# Designing a minibinder for Aerococcus acylphosphatase

The target is Aerococcus acylphosphatase: MKTYRLNVIGRVQGVGYRNSTTFIGEKMGLAGSARNLEDGSVEVIVQASEDQLNDFIRALKDQHTNPFARVDGVQLMETFESEKMTKFTAIY

Starting binder: QRFPFSREQEEAARALARELARELAEKIGRPVRVEPRARVNPEAAAVPGAPREYGVLARFFVDGREVFPVFIEIRPQ

The two are predicted to dock like this:
């Protein structure tokens, strides 16, 4: 399954963004995960088509989905194939 | 209960919770009350094998109804 690793930077930790990301993924019917990294960014793994990925990234930047977050950037770090995931989950 | 963070870290997290309430109130044009509480993150604690996260759980209320909580993590010193 085509899989993307994204890095989200900004005021994105301690404001509920990890949970907002799982909600966005679930509403779009996508599987993946979101994890807070020690450098203050959020790692997002998502399985999607290219069109779905573009829509997902747009939703990640939308302030209406989380009024407390400020997204300064979304970086595509890796594209790879992996086993099909079934849920969009927060990782702790 | 004792948590692995200082009173200063807790007060900074509580101050952030109040700032988030002010920001939300400005955006929706209505008063927002916040109830910050030092907690183990209940979502992380519900996942078997996940490490505990410690911090302040901020619960937000509009017209007496809770809208959603935000967990503000405090990493140990």
């Amino acid at each position: 399954m085509k899989t993307y690793r994204l890095n989200v930077i900004g005021r994105v930790q301690g404001v509920g963004y990890r949970n907002s990301t799982t909600f966005i993924g679930e509403k779009m019917g996508l599987a993946g995960s979101a994890r807070n990294l020690e450098d203050g960014s959020v790692e997002v793994i998502v399985q999607a088509s290219e069109d779905q990925l573009n829509d997902f990234i747009r939703a990640l930047k939308d302030q209406h989905t989380n009024p407390f977050a400020r997204v300064d950037g979304v970086q595509l770090m890796e594209t790879f194939e992996s086993e099909k995931m079934t849920k969009f989950t927060a990782i702790y | 209960q004792r948590f692995p963070f200082s009173r200063e870290q807790e007060e900074a997290a509580r101050a952030l919770a109040r700032e988030l309430a002010r920001e939300l109130a400005e955006k929706i044009g209505r008063p927002v009350r916040v109830e910050p509480r030092a907690r183990v993150n209940p979502e992380a604690a519900a996942v078997p094998g996940a490490p505990r996260e410690y911090g302040v759980l901020a619960r937000f209320f509009v017209d007496g109804r809770e809208v959603f909580p935000v967990f503000i993590e405090i990493r140990p010193q």

All structures and binding effects here are computed estimates, untested by experiment.

## Design 1

Problem. Leu20, in the binder's first helix, has no assignable contacts because the starting design docks unreliably. Would we regret ordering L20V?

Solution. Probably; predicted binding worsens. Docking remains uncertain, so contacts cannot explain why. The start remains the running best.

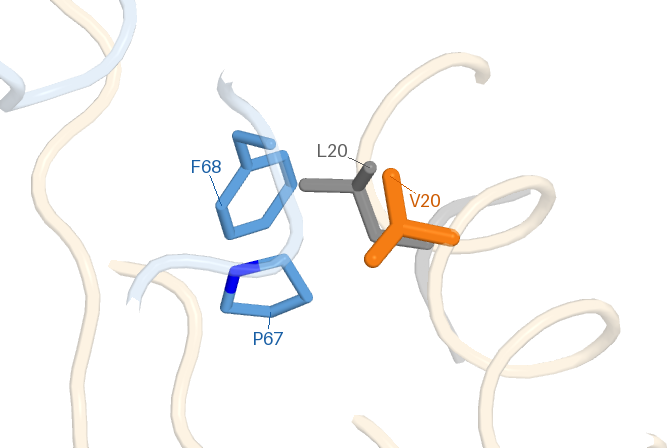
L20V superimposed near target Pro67 and Phe68, with the old side chain gray, the new orange and target residues blue. Only one of the repeated predictions is pictured each time, with dashes for its possible hydrogen bonds; only those that persist from model to model count as bonds in the text.

## Design 2

Problem. Binder Phe71, in the third strand, likewise has no known contacts. Would F71D be an upgrade?

Solution. No, a predicted downgrade. Neither version docks convincingly, leaving the cause open.

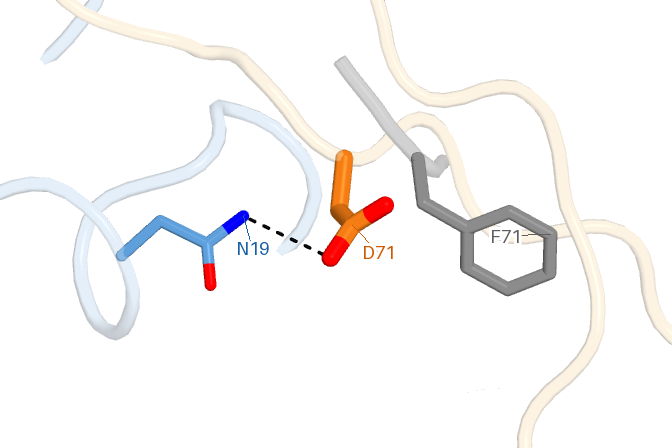
F71D near target Asn19.

## Design 3

Problem. Binder Leu16, in the first helix, also has no established partners. Evaluate the effect of L16F on affinity.

Solution. Predicted affinity increases greatly. A credible pose emerges, with Phe16 against target Arg11 and Val15. The broad ring probably covers valine and arginine's hydrocarbon stem better than leucine can. This becomes the running best.

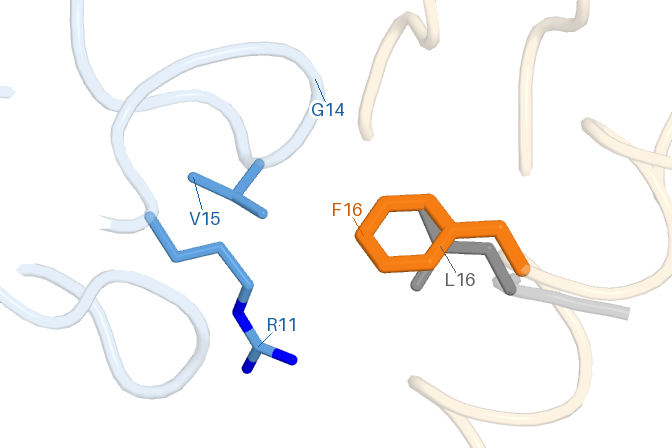
L16F with target Arg11, Gly14 and Val15.

## Design 4

Problem. Binder Phe68, in the third strand, rests against target Pro67 and the target's own Phe68. In which direction does F68R push binding?

Solution. Sharply downward, in the model. Arginine keeps no consistent contact, probably because its charged tip suits this nonpolar patch poorly.

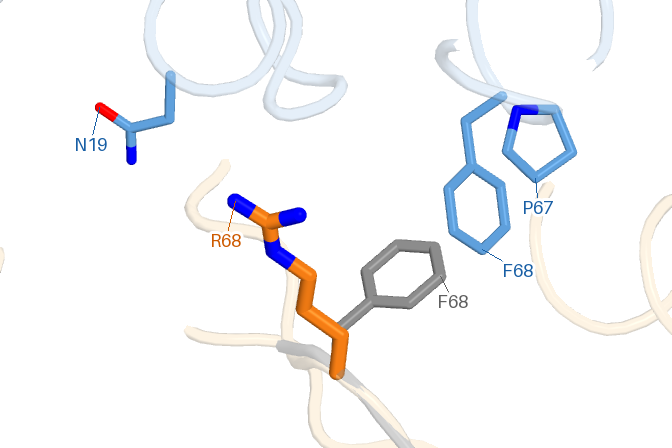
F68R with target Asn19, Pro67 and Phe68.

## Design 5

Problem. Binder Ile28, in the first helix, makes no lasting target contact. Would we regret ordering I28T?

Solution. Not really; predicted binding is about the same. The smaller, polar threonine also stays off the target. The swap is not kept.

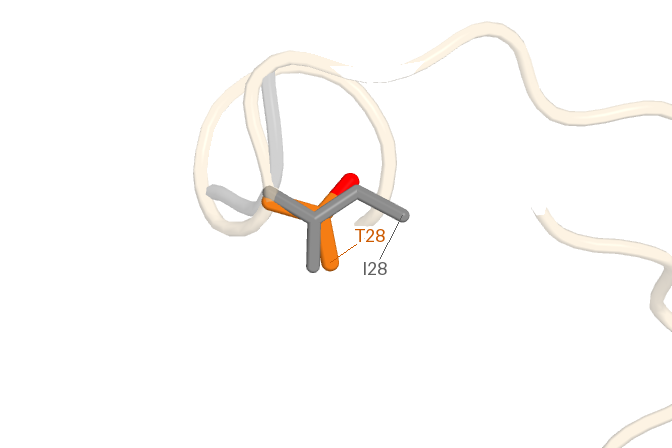
I28T, with no target residue close enough to draw.

## Design 6

Problem. With Phe16 present, binder Leu20 lies against target Phe68. Suppose we swap in L20V now. Is that an upgrade?

Solution. No, a large predicted downgrade. Docking becomes unreliable. Valine is shorter and less comfortable in helices, so it may fail to reach the target's ring.

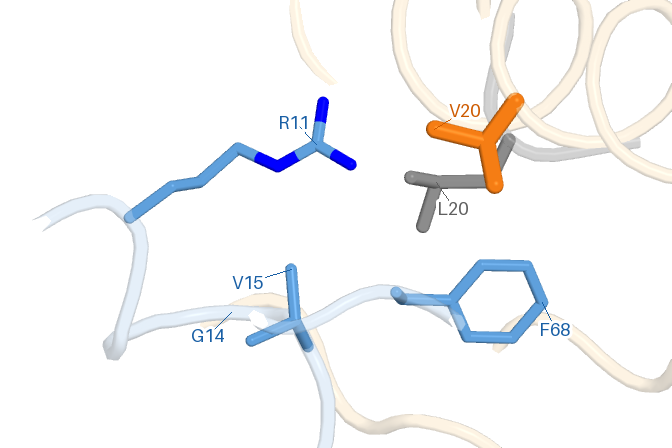
L20V superimposed near target Arg11, Gly14, Val15 and Phe68.

## Design 7

Problem. Binder Leu20 still touches target Phe68. Evaluate the effect of the bulkier L20F.

Solution. Predicted affinity falls steeply, again without a dependable pose. Since smaller and larger nonpolar residues both lose, this site probably needs leucine's particular shape.

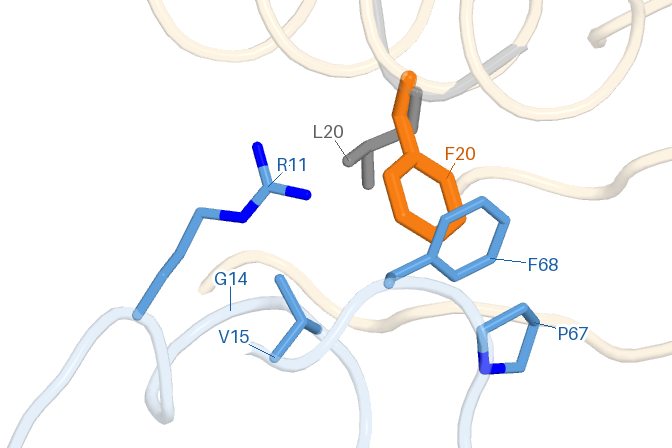
L20F superimposed near target Val15, Pro67 and Phe68.

## Design 8

Problem. Binder Glu43, in the second helix, hydrogen-bonds to target Asn19. Which way does E43D push binding?

Solution. Upward, by prediction. Aspartate retains the bond, so contacts alone do not explain the gain; its shorter chain may sacrifice less freedom on binding. The running best is now L16F+E43D.

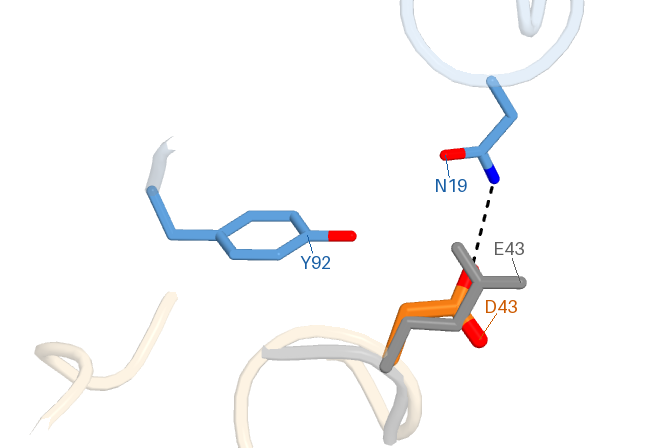
E43D with target Asn19 and Tyr92.

## Design 9

Problem. In the new running best, binder Phe68 meets target Phe68. Would we regret ordering F68R here?

Solution. Probably; predicted binding gets far worse. Arginine merely grazes target Asn19, Ser20 and Thr65, apparently a poor substitute for contact between aromatic rings.

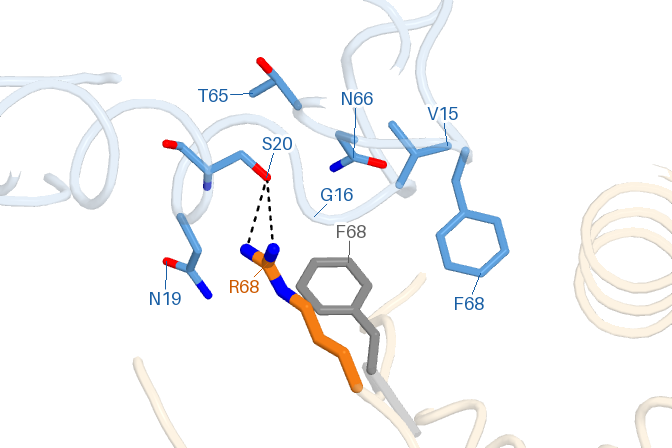
F68R with target Asn19, Ser20, Thr65 and Phe68.

## Design 10

Problem. Binder Ile28 still has no regular target partner. Would I28T be an upgrade with Asp43 present?

Solution. No, the prediction is more of a wash. Threonine stays clear of the target, and binder Phe68 gains contact with target Asn66 without evident benefit. Ile28 stays.

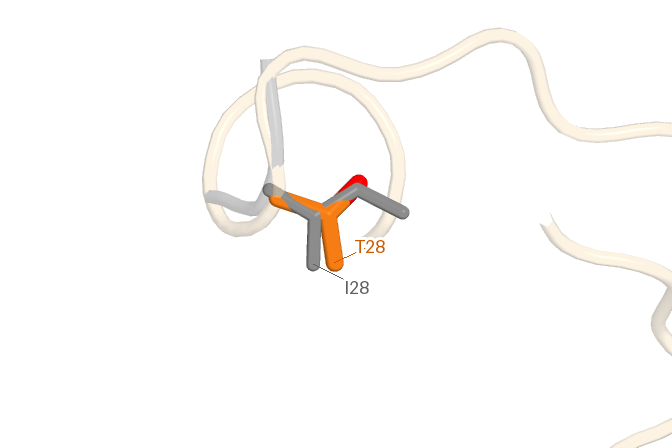
I28T, with no target residue within drawing range.

## Design 11

Problem. Binder Pro48 sits in a loop and does not consistently touch the target. Evaluate the effect of P48R.

Solution. Predicted affinity decreases. Arginine finds no partner either, so contacts offer no explanation. Proline's rigid ring may help hold the loop in shape.

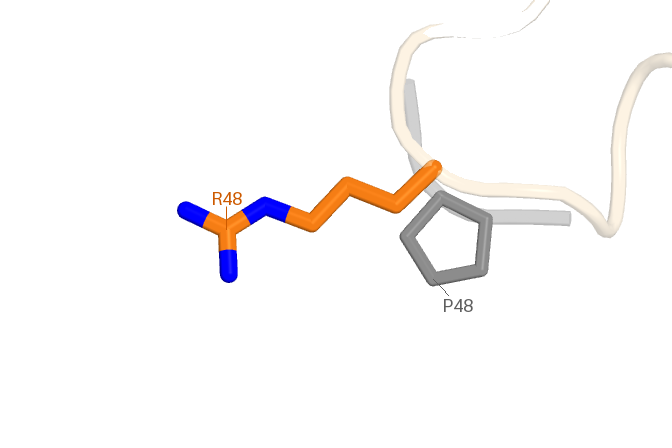
P48R, with no target residue near enough to show.

## Design 12

Problem. Binder Pro69, in the third strand, has no persistent target contact. In which direction does P69R push binding?

Solution. Upward, in the model. Arginine does not engage the target, but neighboring binder Val70 gains contact with target Gly14. Replacing proline restores a backbone hydrogen-bond donor, perhaps letting the strand settle better. The running best becomes L16F+E43D+P69R.

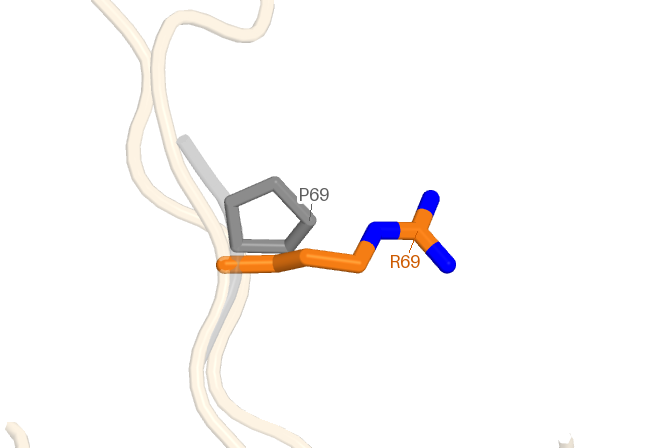
P69R, with no target residue close enough to draw.

## Design 13

Problem. Binder Val70, in the same strand, nestles against target Gly14, Val15 and Phe68. Would we regret ordering V70R?

Solution. Probably; predicted binding drops heavily. The model no longer places the binder reliably. A long, charged side chain likely cannot fit this snug, largely nonpolar site.

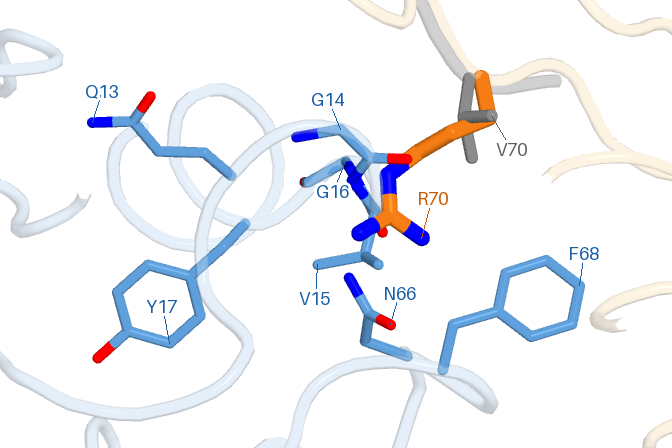
V70R superimposed near target Gly14, Val15 and Phe68.

## Design 14

Problem. Binder Ala44, in the second helix, touches target Tyr92. Suppose we swap in A44S. Is that an upgrade?

Solution. No, predicted binding hardly moves. Serine keeps the contact, suggesting that either small side chain fits. Ala44 stays.

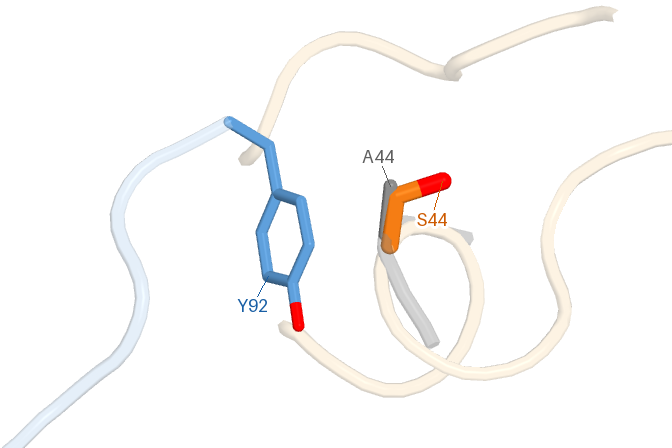
A44S with target Tyr92.

## Design 15

Problem. Binder Phe16 lies against target Arg11 and Val15. Evaluate the effect of F16Y, which adds a hydroxyl.

Solution. Predicted affinity decreases. Tyrosine only brushes target Arg11, Gly14 and Val15. Binder Leu20 loses contact with target Val15, binder Val70 with target Gly14, and binder Arg75 loses its hydrogen bond to the backbone of target Leu37. The hydroxyl may be hard to accommodate, shifting the wider interface.

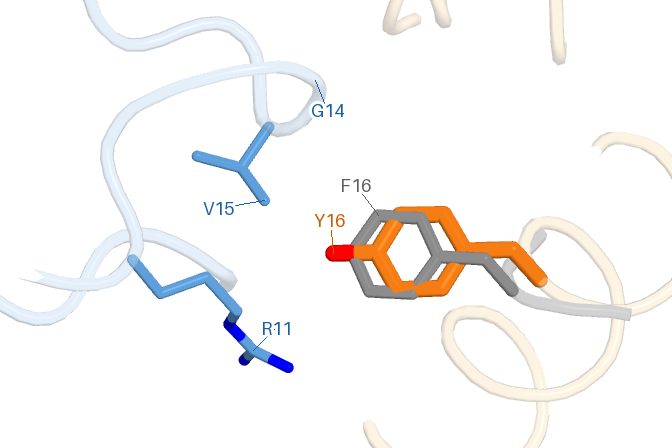
F16Y with target Arg11, Gly14 and Val15.

## Design 16

Problem. Binder Glu23, in the first helix, forms a salt bridge with target Arg11. Which way does E23D push binding?

Solution. Downward, by prediction. Yet the bridge survives, and binder Glu19 also pairs with target Arg11. Binder Phe16 gains contact with target Gly14, and binder Arg75 bonds to the backbone of target Asn36. These additions do not explain the loss; aspartate's shorter reach or weaker helix preference might.

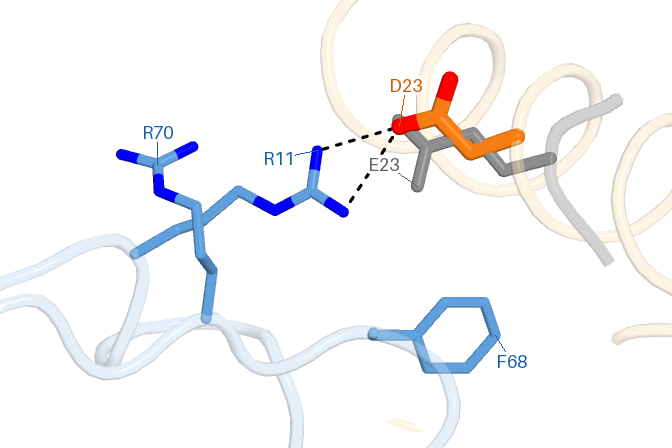
E23D with target Arg11, Phe68 and Arg70.

## Design 17

Problem. Binder Lys27, in the first helix, hydrogen-bonds to the backbone of target Pro67. Would we regret ordering K27P?

Solution. Probably; predicted binding is much worse. Proline holds no lasting contact. It cannot donate the hydrogen bond and likely distorts the helix too.

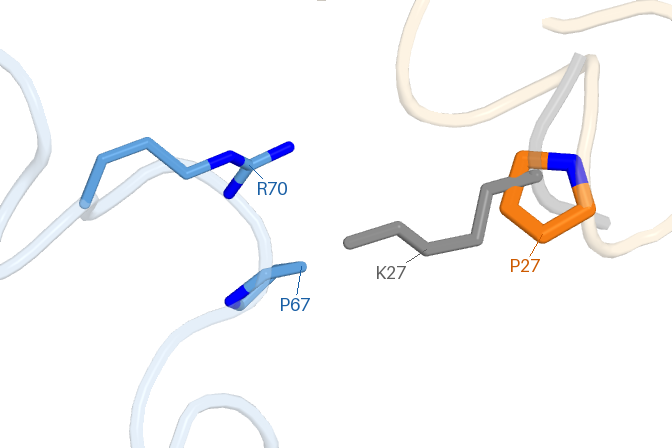
K27P with target Pro67 and Arg70.

## What this target wants

The best design overall is L16F+E43D+P69R, with a confidently modeled interface and far better predicted binding than the start: QRFPFSREQEEAARAFARELARELAEKIGRPVRVEPRARVNPDAAAVPGAPREYGVLARFFVDGREVFRVFIEIRPQ

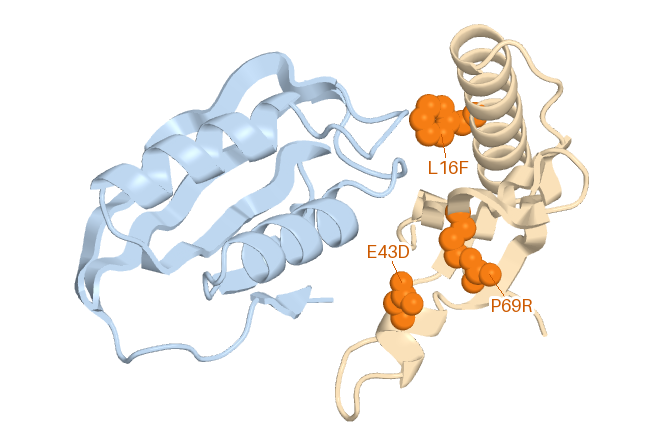
The final complex, with the target pale blue, the binder pale orange and the changed side chains as orange spheres.

The predictions favor a closely fitted nonpolar surface over target Gly14, Val15, Pro67 and Phe68. In the binder, that means a plain aromatic ring at 16, leucine at 20, phenylalanine at 68 and compact valine at 70. Binder Leu24, Phe60 and Ile72 also touch this patch but were never varied.

Around it, they favor binder Glu23 for target Arg11, Lys27 for the backbone of target Pro67, and the shorter Asp43 for target Asn19. A small residue at binder position 44 meets target Tyr92, alongside binder Asp43, Val47, Pro51 and Glu53. Among the untested positions, binder Glu53 also pairs with target Arg18, and binder Arg75 reaches target Leu37 and Glu38.

Away from direct contact, the predictions favor proline at binder position 48 but arginine at 69, while 28 tolerates threonine. They argue against arginine at 68 or 70, resizing Leu20, adding a hydroxyl to Phe16, shortening Glu23 and putting proline at 27.